Engineer: The target is General stress protein 26 from Bacillales, possibly just one domain of it: MSNNDVKNQILSVLDDYTIGTLATIQDGKPYSRFMMFFHEDLVLYTATNKDTHKVEELEKNPYVHILLGYDGQGWSDPYVEVEAKVNVETNEELKKKFWNEKLKEWIKSPDDPNYLLLQLTPERMRYFDKAGSKPKEI

The starting design is a 73-residue minibinder: DNLLPDAALKRLTSRMNMAQLLQVMRVLRKKLKALKRAGASKKAIQAVKRAMDLTIIEMMKRPEKDGNAKQQQ

Structure prediction before any mutation:
């Protein structure tokens, strides 16, 4: 099926790329940074330190944009654009599941009181076969 | 493969700009895909994944440097 095929293409990009950009809005201006992303099905997650400016931005405007797959080096590489709404995930089992040693520079342990897990619920997902292609949506 | 020790790789990547780090990631991602296609050992695949992880950590330390967005304060 067309939608099931597009979903599988999106999941393949999410599986292959753990780092992407998270764009947020502060005072009407966009800001972006590289973040590590996790997923369960099509729902995305990212871990952050609650004392960062991005958390203050998200409290004021919870809508974000995520770009995964495109690295500026290959015209033929597929990628995904995600429009999402951010929610704080408080489930301790998920926080332990997604914490890993790569995060130690910012979050010392899964029990770190500054550890904030963000749930990124997609409102729109667009899959591109390559740079400049017409997107496919689910 | 014969990847550098973690300390040496961290030192090398810390001197790279973002364009260089993205190129490293592209090379490592292609290598990972090739190893998986060839049915390479779990150890060989893990070594490439470790190098990618260290590169990702370095990338995440960098604020966006172009004029389109800036993370401050």
């Amino acid at each position: 099926m067309s939608n099931n095929d597009v979903k599988n293409q999106i999941l393949s990009v999410l599986d292959d790329y753990t780092i992407g950009t998270l764009a947020t809005i502060q005072d009407g201006k966009p800001y972006s940074r590289f973040m590590m992303f996790f997923h369960e099905d099509l729902v995305l997650y990212t871990a952050t330190n609650k004392d960062t400016h991005k958390v203050e931005e998200l409290e004021k405007n919870p809508y974000v944009h995520i770009l995964l797959g495109y690295d500026g080096q290959g015209w033929s590489d597929p990628y995904v654009e995600v429009e999402a709404k951010v929610n704080v995930e408080t489930n301790e089992e998920l926080k332990k599941k997604f914490w890993n040693e790569k995060l130690k520079e910012w979050i010392k342990s899964p029990d770190d009181p500054n550890y904030l897990l963000l749930q990124l619920t997609p409102e729109r997902m667009r899959y591109f076969d390559k740079a400049g292609s017409k997107p496919k949506e689910i | 493969d014969n990847l550098l020790p973690d300390a040496a790789l961290k030192r090398l990547t810390s001197r790279m700009n973002m364009a260089q780090l993205l190129q490293v990631m592209r090379v490592l991602r292609k290598k990972l895909k090739a190893l998986k296609r060839a049915g390479a050992s779990k150890k060989a695949i893990q070594a490439v994944k470790r190098a990618m992880d260290l590169t990702i950590i370095e990338m995440m330390k960098r604020p966006e440097k172009d004029g389109n967005a800036k993370q401050q304060q």

How does it sit on the target?

Analyst: The predictions cannot place it with any confidence. Every structure and binding outcome here is computed, and none comes from a measurement.

Engineer: What does Met59Phe do, in the binder's third helix?

Analyst: It is expected to help greatly, and this design becomes the running best. The binder now has a defined position, with Phe59 against target Ile19 and Phe34. A rigid aromatic ring probably suits that hydrophobic patch better than flexible methionine.

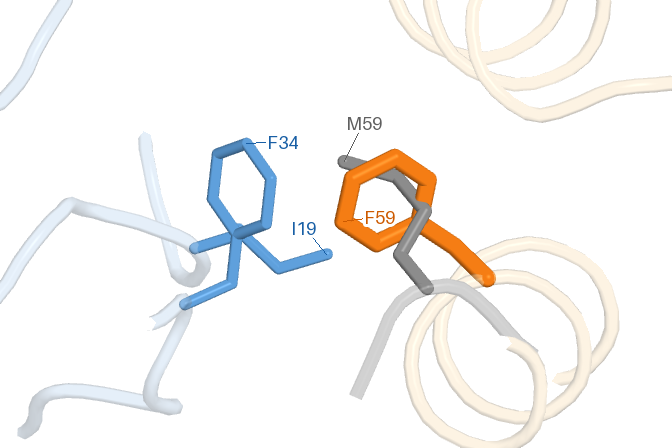
Met59Phe beside target Ile19 and Phe34, with the old side chain gray, the new one orange and target residues blue. Dashes in these pictures mark polar contacts in a single prediction; the text follows the consensus of the predictions, so the two can differ.

Engineer: And Ile57Asp, on the same helix?

Analyst: That is expected to hurt badly. Ile57 rests against target Lys102, and with aspartate the binder has no reliable placement. Although the charges are opposite, nonpolar contact with lysine's carbon chain seems more useful here.

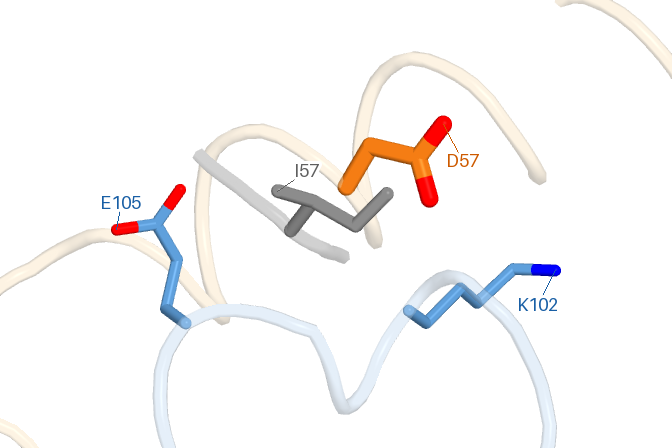
Ile57Asp near target Lys102 and Glu105.

Engineer: What about Gln71Asp, in the binder's tail loop?

Analyst: Little change is expected. Gln71 grazes target Thr52 and His53, while aspartate grazes target Arg33, His53 and Lys54. Binder Gln73 gains a backbone hydrogen bond to target Thr48, without evident benefit.

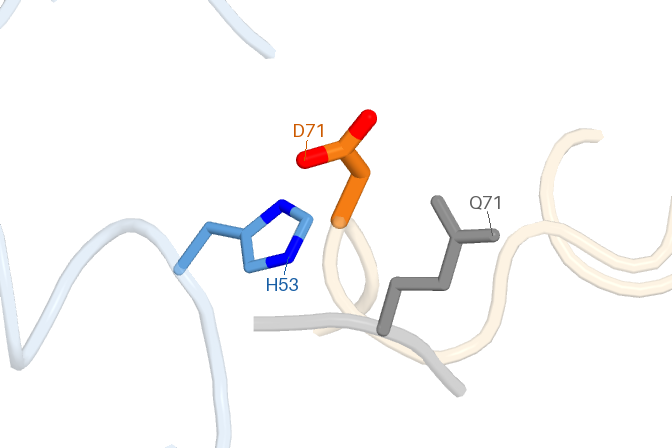
Gln71Asp by target His53, with the old binder laid onto the new pose.

Engineer: Suppose Gln72Thr and Gln73Tyr come together at the tail's tip.

Analyst: The pair looks neutral. Both glutamines only brush the target, whereas Thr72 makes a backbone hydrogen bond to target Lys54 and Tyr73 lies against target Met35. Binder Leu22 also reaches target Asp71, and binder Glu64 hydrogen-bonds to target Trp106. Added contacts need not improve a design, and neither swap is kept.

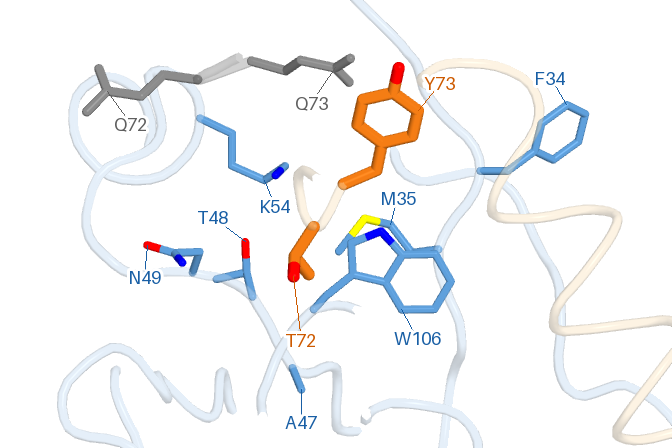
Gln72Thr and Gln73Tyr, overlaid in the new pose, near target residues including Met35, Lys54 and Trp106.

Engineer: How does Asp53Gly fare, in the third helix?

Analyst: It is expected to hurt severely. Asp53 forms a salt bridge with target Lys102, which glycine hardly reaches. Losing that charge pair is the likely cause, and glycine may also loosen the helix.

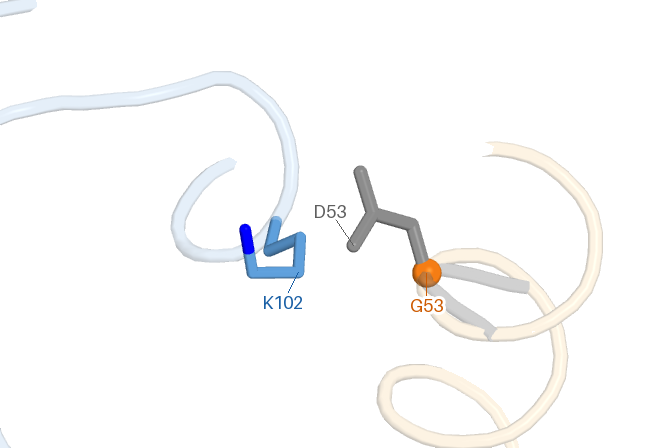
Asp53Gly beside target Lys102.

Engineer: What happens with Phe59Asn?

Analyst: This swap is expected to hurt greatly. The ring that covers target Ile19 and Phe34 is gone, and the binder's position becomes uncertain. A small polar amide is presumably a poor partner for that greasy surface.

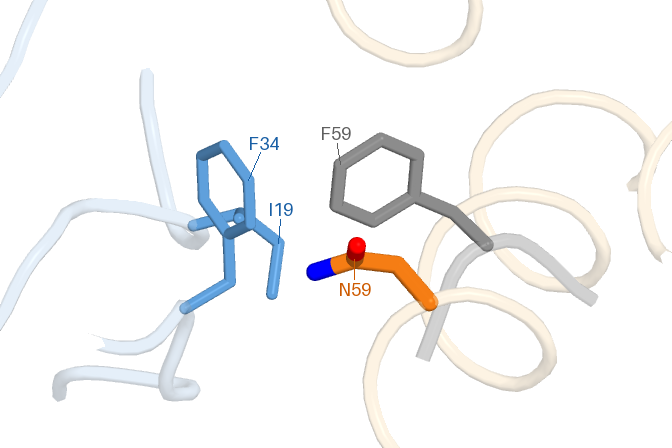
Phe59Asn with target Ile19 and Phe34.

Engineer: And Asp53Gln with Phe59Val?

Analyst: Together they are expected to hurt badly. No dependable pose remains without the charge facing target Lys102 and the ring on target Ile19 and Phe34. Valine may be too short, but this design cannot separate the two effects.

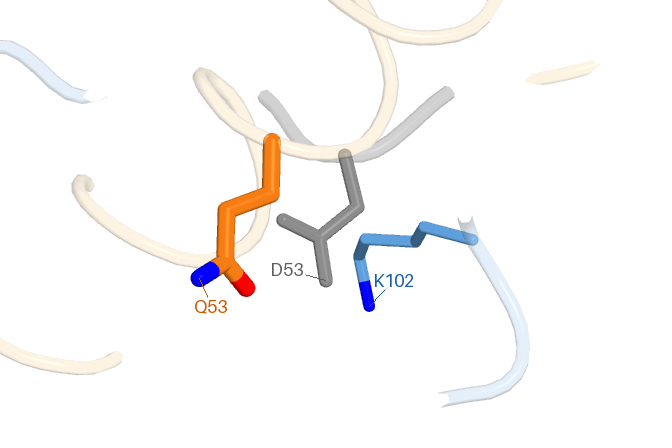
Asp53Gln next to target Lys102.

Engineer: What does Gln73Tyr do alone?

Analyst: It should make no real difference. The binder's glutamine skims target Lys54, and tyrosine finds no lasting partner. Binder Leu22 and Glu64 again pick up target Asp71 and Trp106, respectively, to no apparent advantage.

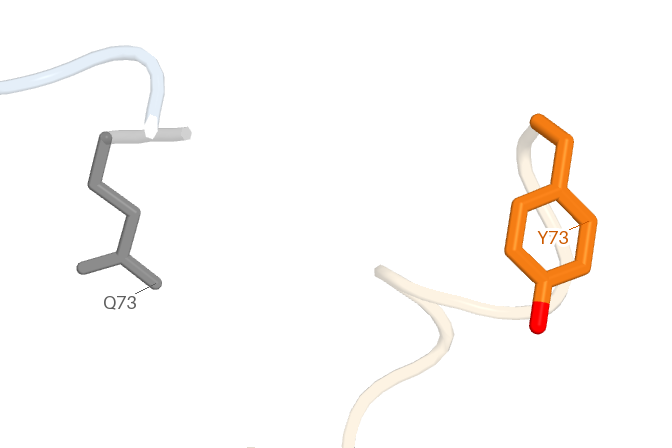
Gln73Tyr, overlaid in the new pose, with no target residue close enough to draw.

Engineer: How about Arg29Leu, in the second helix?

Analyst: It is expected to hurt. Leucine still lies against target Asp16 and Tyr17, but lacks arginine's hydrogen bond to the Asp16 backbone. That loss may account for the cost in this pose.

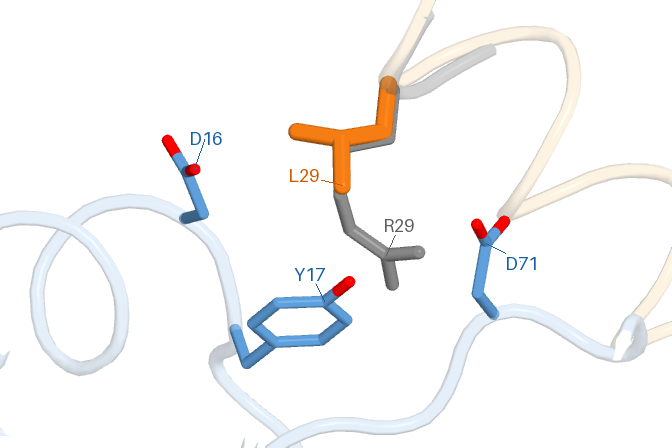
Arg29Leu among target Asp16, Tyr17 and Asp71.

Engineer: And Gln71Tyr, back in the tail?

Analyst: The prediction is essentially unchanged. Tyrosine leans on target His53, where glutamine only brushes it and Thr52, but the closer contact brings no gain.

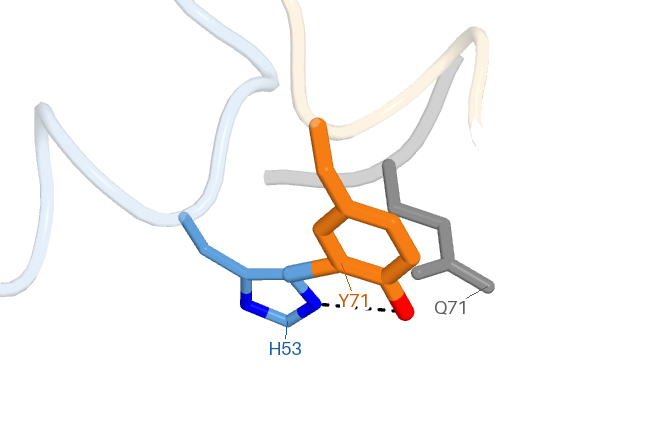
Gln71Tyr beside target His53.

Engineer: What of Ala69Tyr with Gln72Ser, both in the tail?

Analyst: They are expected neither to help nor to hurt as a pair. Binder position 69 has no stable contact before or after, and Ser72 trades glancing contacts for a backbone hydrogen bond to target Lys54.

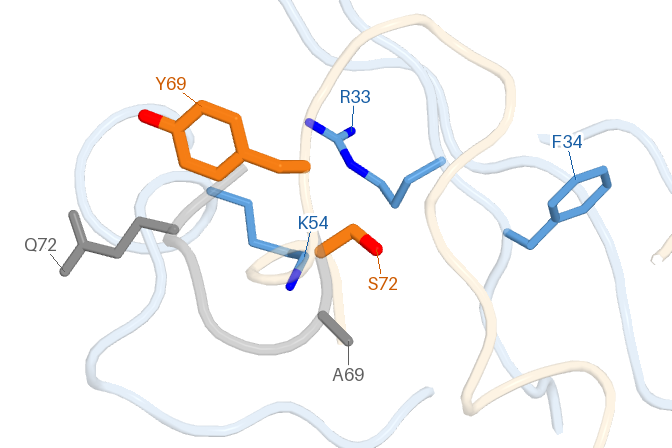
Ala69Tyr and Gln72Ser, overlaid in the new pose, with target Arg33, Phe34 and Lys54.

Engineer: What if Gln72Ser comes with Met18Tyr, in the second helix?

Analyst: That comes out about level, so the running best still carries only Met59Phe. Tyr18 sits against target Phe34 as methionine does, suggesting either bulky side chain serves. Ser72 repeats its bond to target Lys54, and binder Leu22 meets target Asp71.

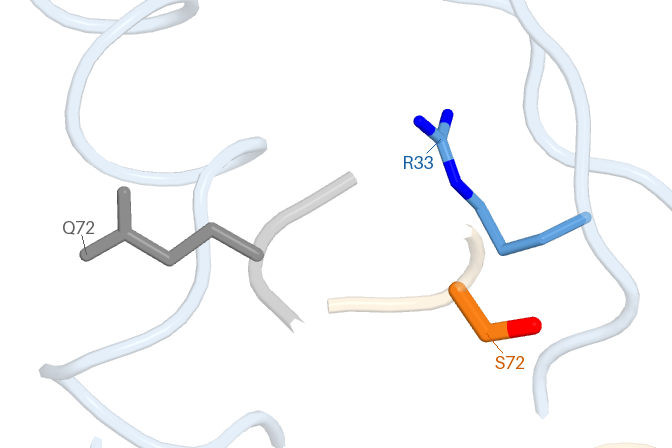
Gln72Ser, overlaid in the new pose, near target Arg33.

Engineer: How do Arg29Met and Lys65Phe fare together?

Analyst: They are expected to help, and both enter the running best. Lys65, in the loop after the third helix, has no steady partner, whereas Phe65 nestles against target Phe34, Met35 and Met36. Met29 stays on target Asp16 and Tyr17 without arginine's hydrogen bond. The binder shifts, bringing its Leu22 onto target Phe34 and Asp71 and its Arg26 into a hydrogen bond with target Tyr17, while its Ile56 and Met60 give up some packing. The new hydrophobic contact is a plausible cause, though this design isolates neither swap.

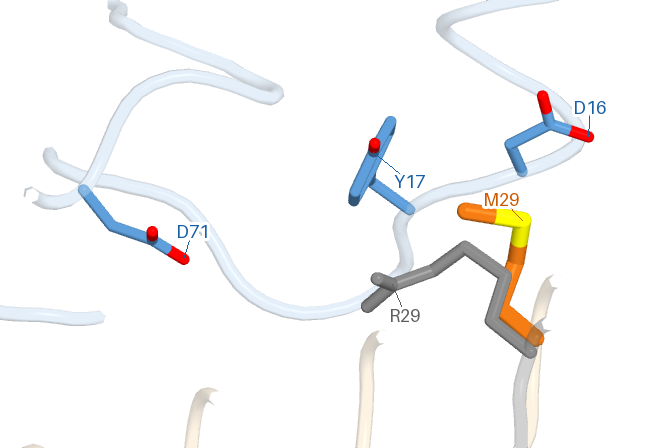
Arg29Met with target Asp16, Tyr17 and Asp71.

Engineer: What does Ile56Glu do, in the third helix?

Analyst: Glutamate there is expected to hurt. Ile56 contacts target Ile19 and Lys102. Glu56 gains a salt bridge to that lysine, a hydrogen bond to target Thr18 and contact with target Met36, but leaves Ile19. Binder Arg26 also loses target Tyr17 and Gly69, and these losses apparently outweigh the gains.

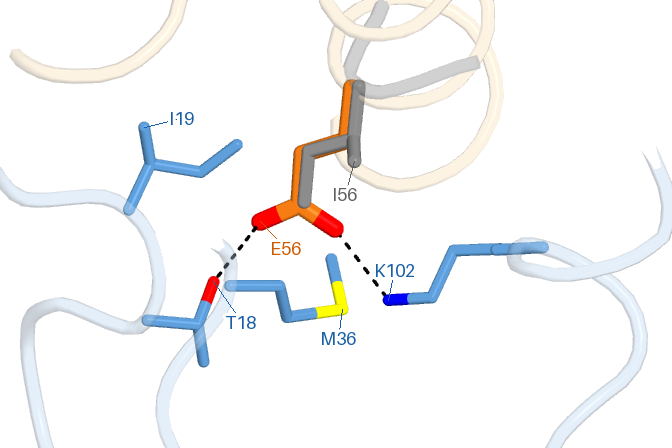
Ile56Glu among target Thr18, Ile19, Met36 and Lys102.

Engineer: And Gln23Thr, in the second helix?

Analyst: No appreciable effect is expected, so Gln23 stays. Either side chain only skims target Gln73, which suggests a peripheral position.

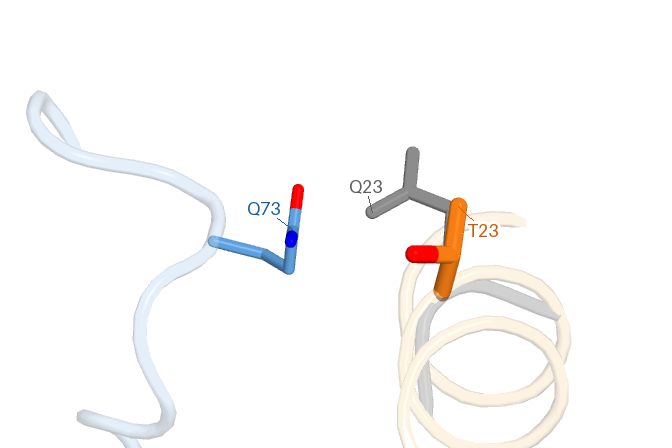
Gln23Thr near target Gln73.

Engineer: What about its neighbour, Leu22His?

Analyst: That one is expected to hurt greatly. Leu22 fits against target Phe34 and Asp71, while the more polar histidine holds no steady contact. Binder Arg26 comes to rest on target Asp71 but loses its hydrogen bonds to target Tyr17 and Gly69, so leucine may help seat this helix.

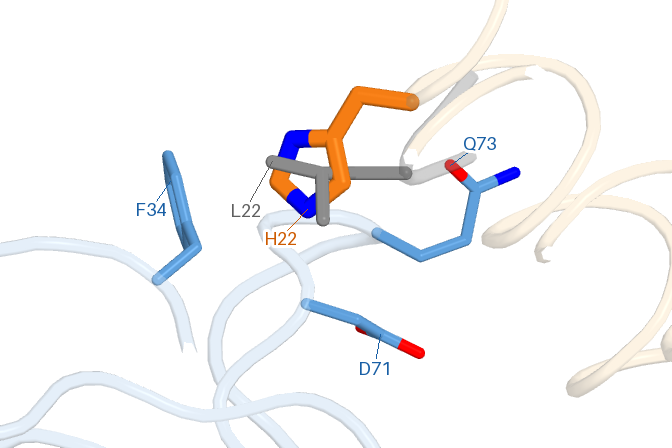
Leu22His with target Phe34, Asp71 and Gln73.

Engineer: How does Asp53Gln fare by itself?

Analyst: It is expected to hurt badly. Glutamine still touches target Lys102 but cannot form the salt bridge, and binder Leu22 and Arg26 lose target Asp71 and Tyr17, respectively. Taken with the glycine result, this points to the negative charge as what matters.

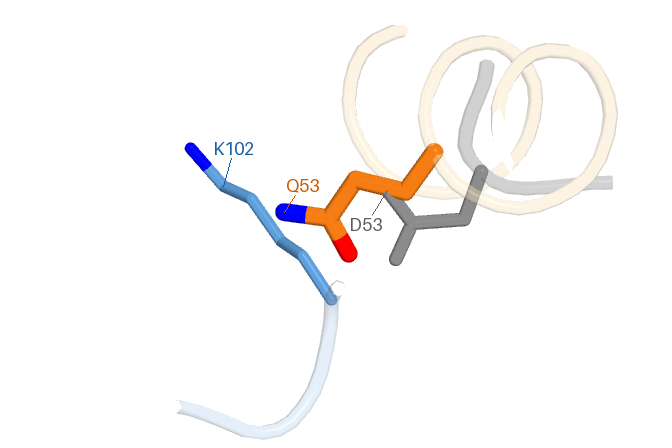
Asp53Gln beside target Lys102.

Engineer: And Phe65Arg, in the loop?

Analyst: Arginine is expected to hurt severely. It finds no stable contact where the ring covers target Phe34, Met35 and Met36. The pose shifts, taking binder Leu22 off target Phe34 and binder Arg26 off target Tyr17. Like lysine, it seems ill suited to this nonpolar patch.

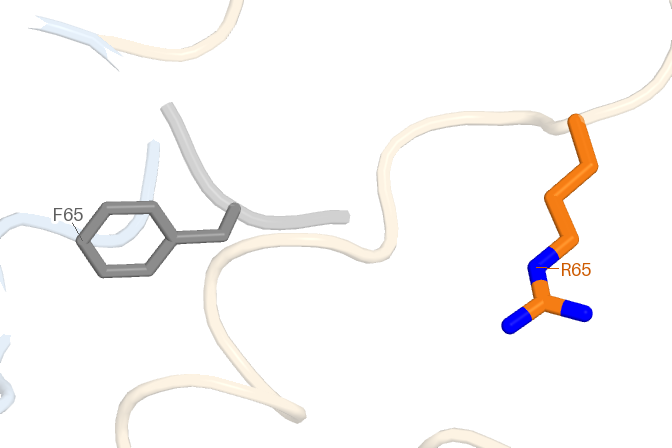
Phe65Arg, overlaid in the new pose, with no target residue close enough to draw.

Engineer: What about Met29Arg with Phe65Gly?

Analyst: The combination is expected to hurt. Arg29 regains its hydrogen bond to the backbone of target Asp16, but Gly65 leaves the hydrophobic patch. Binder Ile56 and Met60 recover their earlier packing, while binder Leu22 and Arg26 lose target Phe34 and Tyr17. This fits Phe65 supporting the shifted pose, though Met29's own contribution remains unknown.

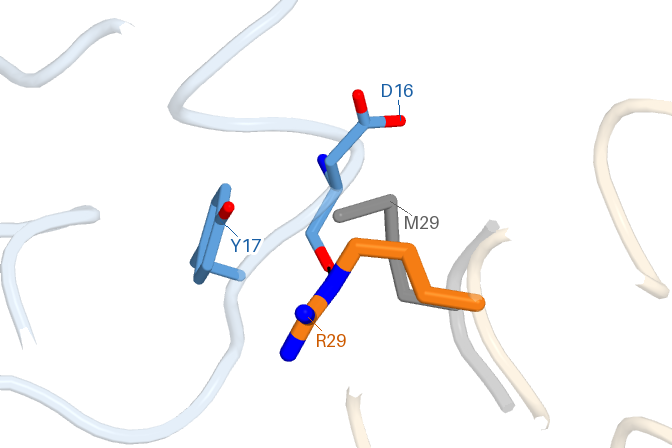
Met29Arg by target Asp16 and Tyr17.

Engineer: Which design is best overall?

Analyst: The one carrying Arg29Met, Met59Phe and Lys65Phe, which has a confident modelled interface and is predicted to be far better than the start: DNLLPDAALKRLTSRMNMAQLLQVMRVLMKKLKALKRAGASKKAIQAVKRAMDLTIIEFMKRPEFDGNAKQQQ

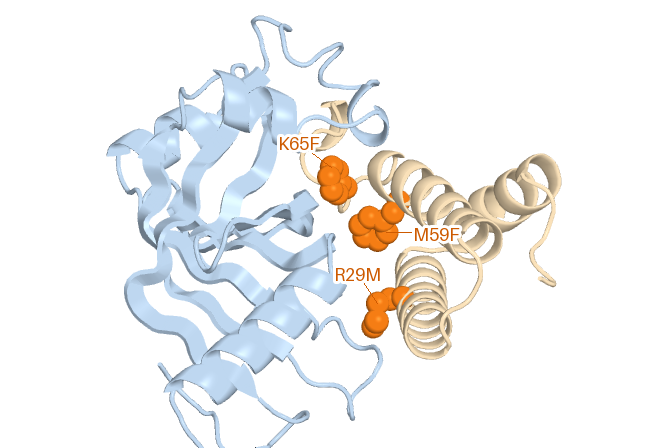
The final complex, with the target pale blue, the binder pale orange and side chains that differ from the start as orange spheres.

Engineer: So what does this target want from a binder?

Analyst: The predictions favor hydrophobic cover for the target's strand residues Ile19 and Phe34 through Met36, supplied by phenylalanines at binder positions 59 and 65 and aliphatic side chains at 22 and 56. At target Lys102, they favor a negative charge from binder Asp53 beside nonpolar packing from Ile57. Binder Arg26 adds a hydrogen bond to target Tyr17 and salt bridges to target Asp71 and Asp77, although no swap tests it directly.

They disfavor polar or charged replacements at those hydrophobic positions, a neutral residue at 53, and leucine in place of arginine at 29. Swaps at binder positions 18 and 23, and in the tail from 69 onward, make little predicted difference, even when they add contacts.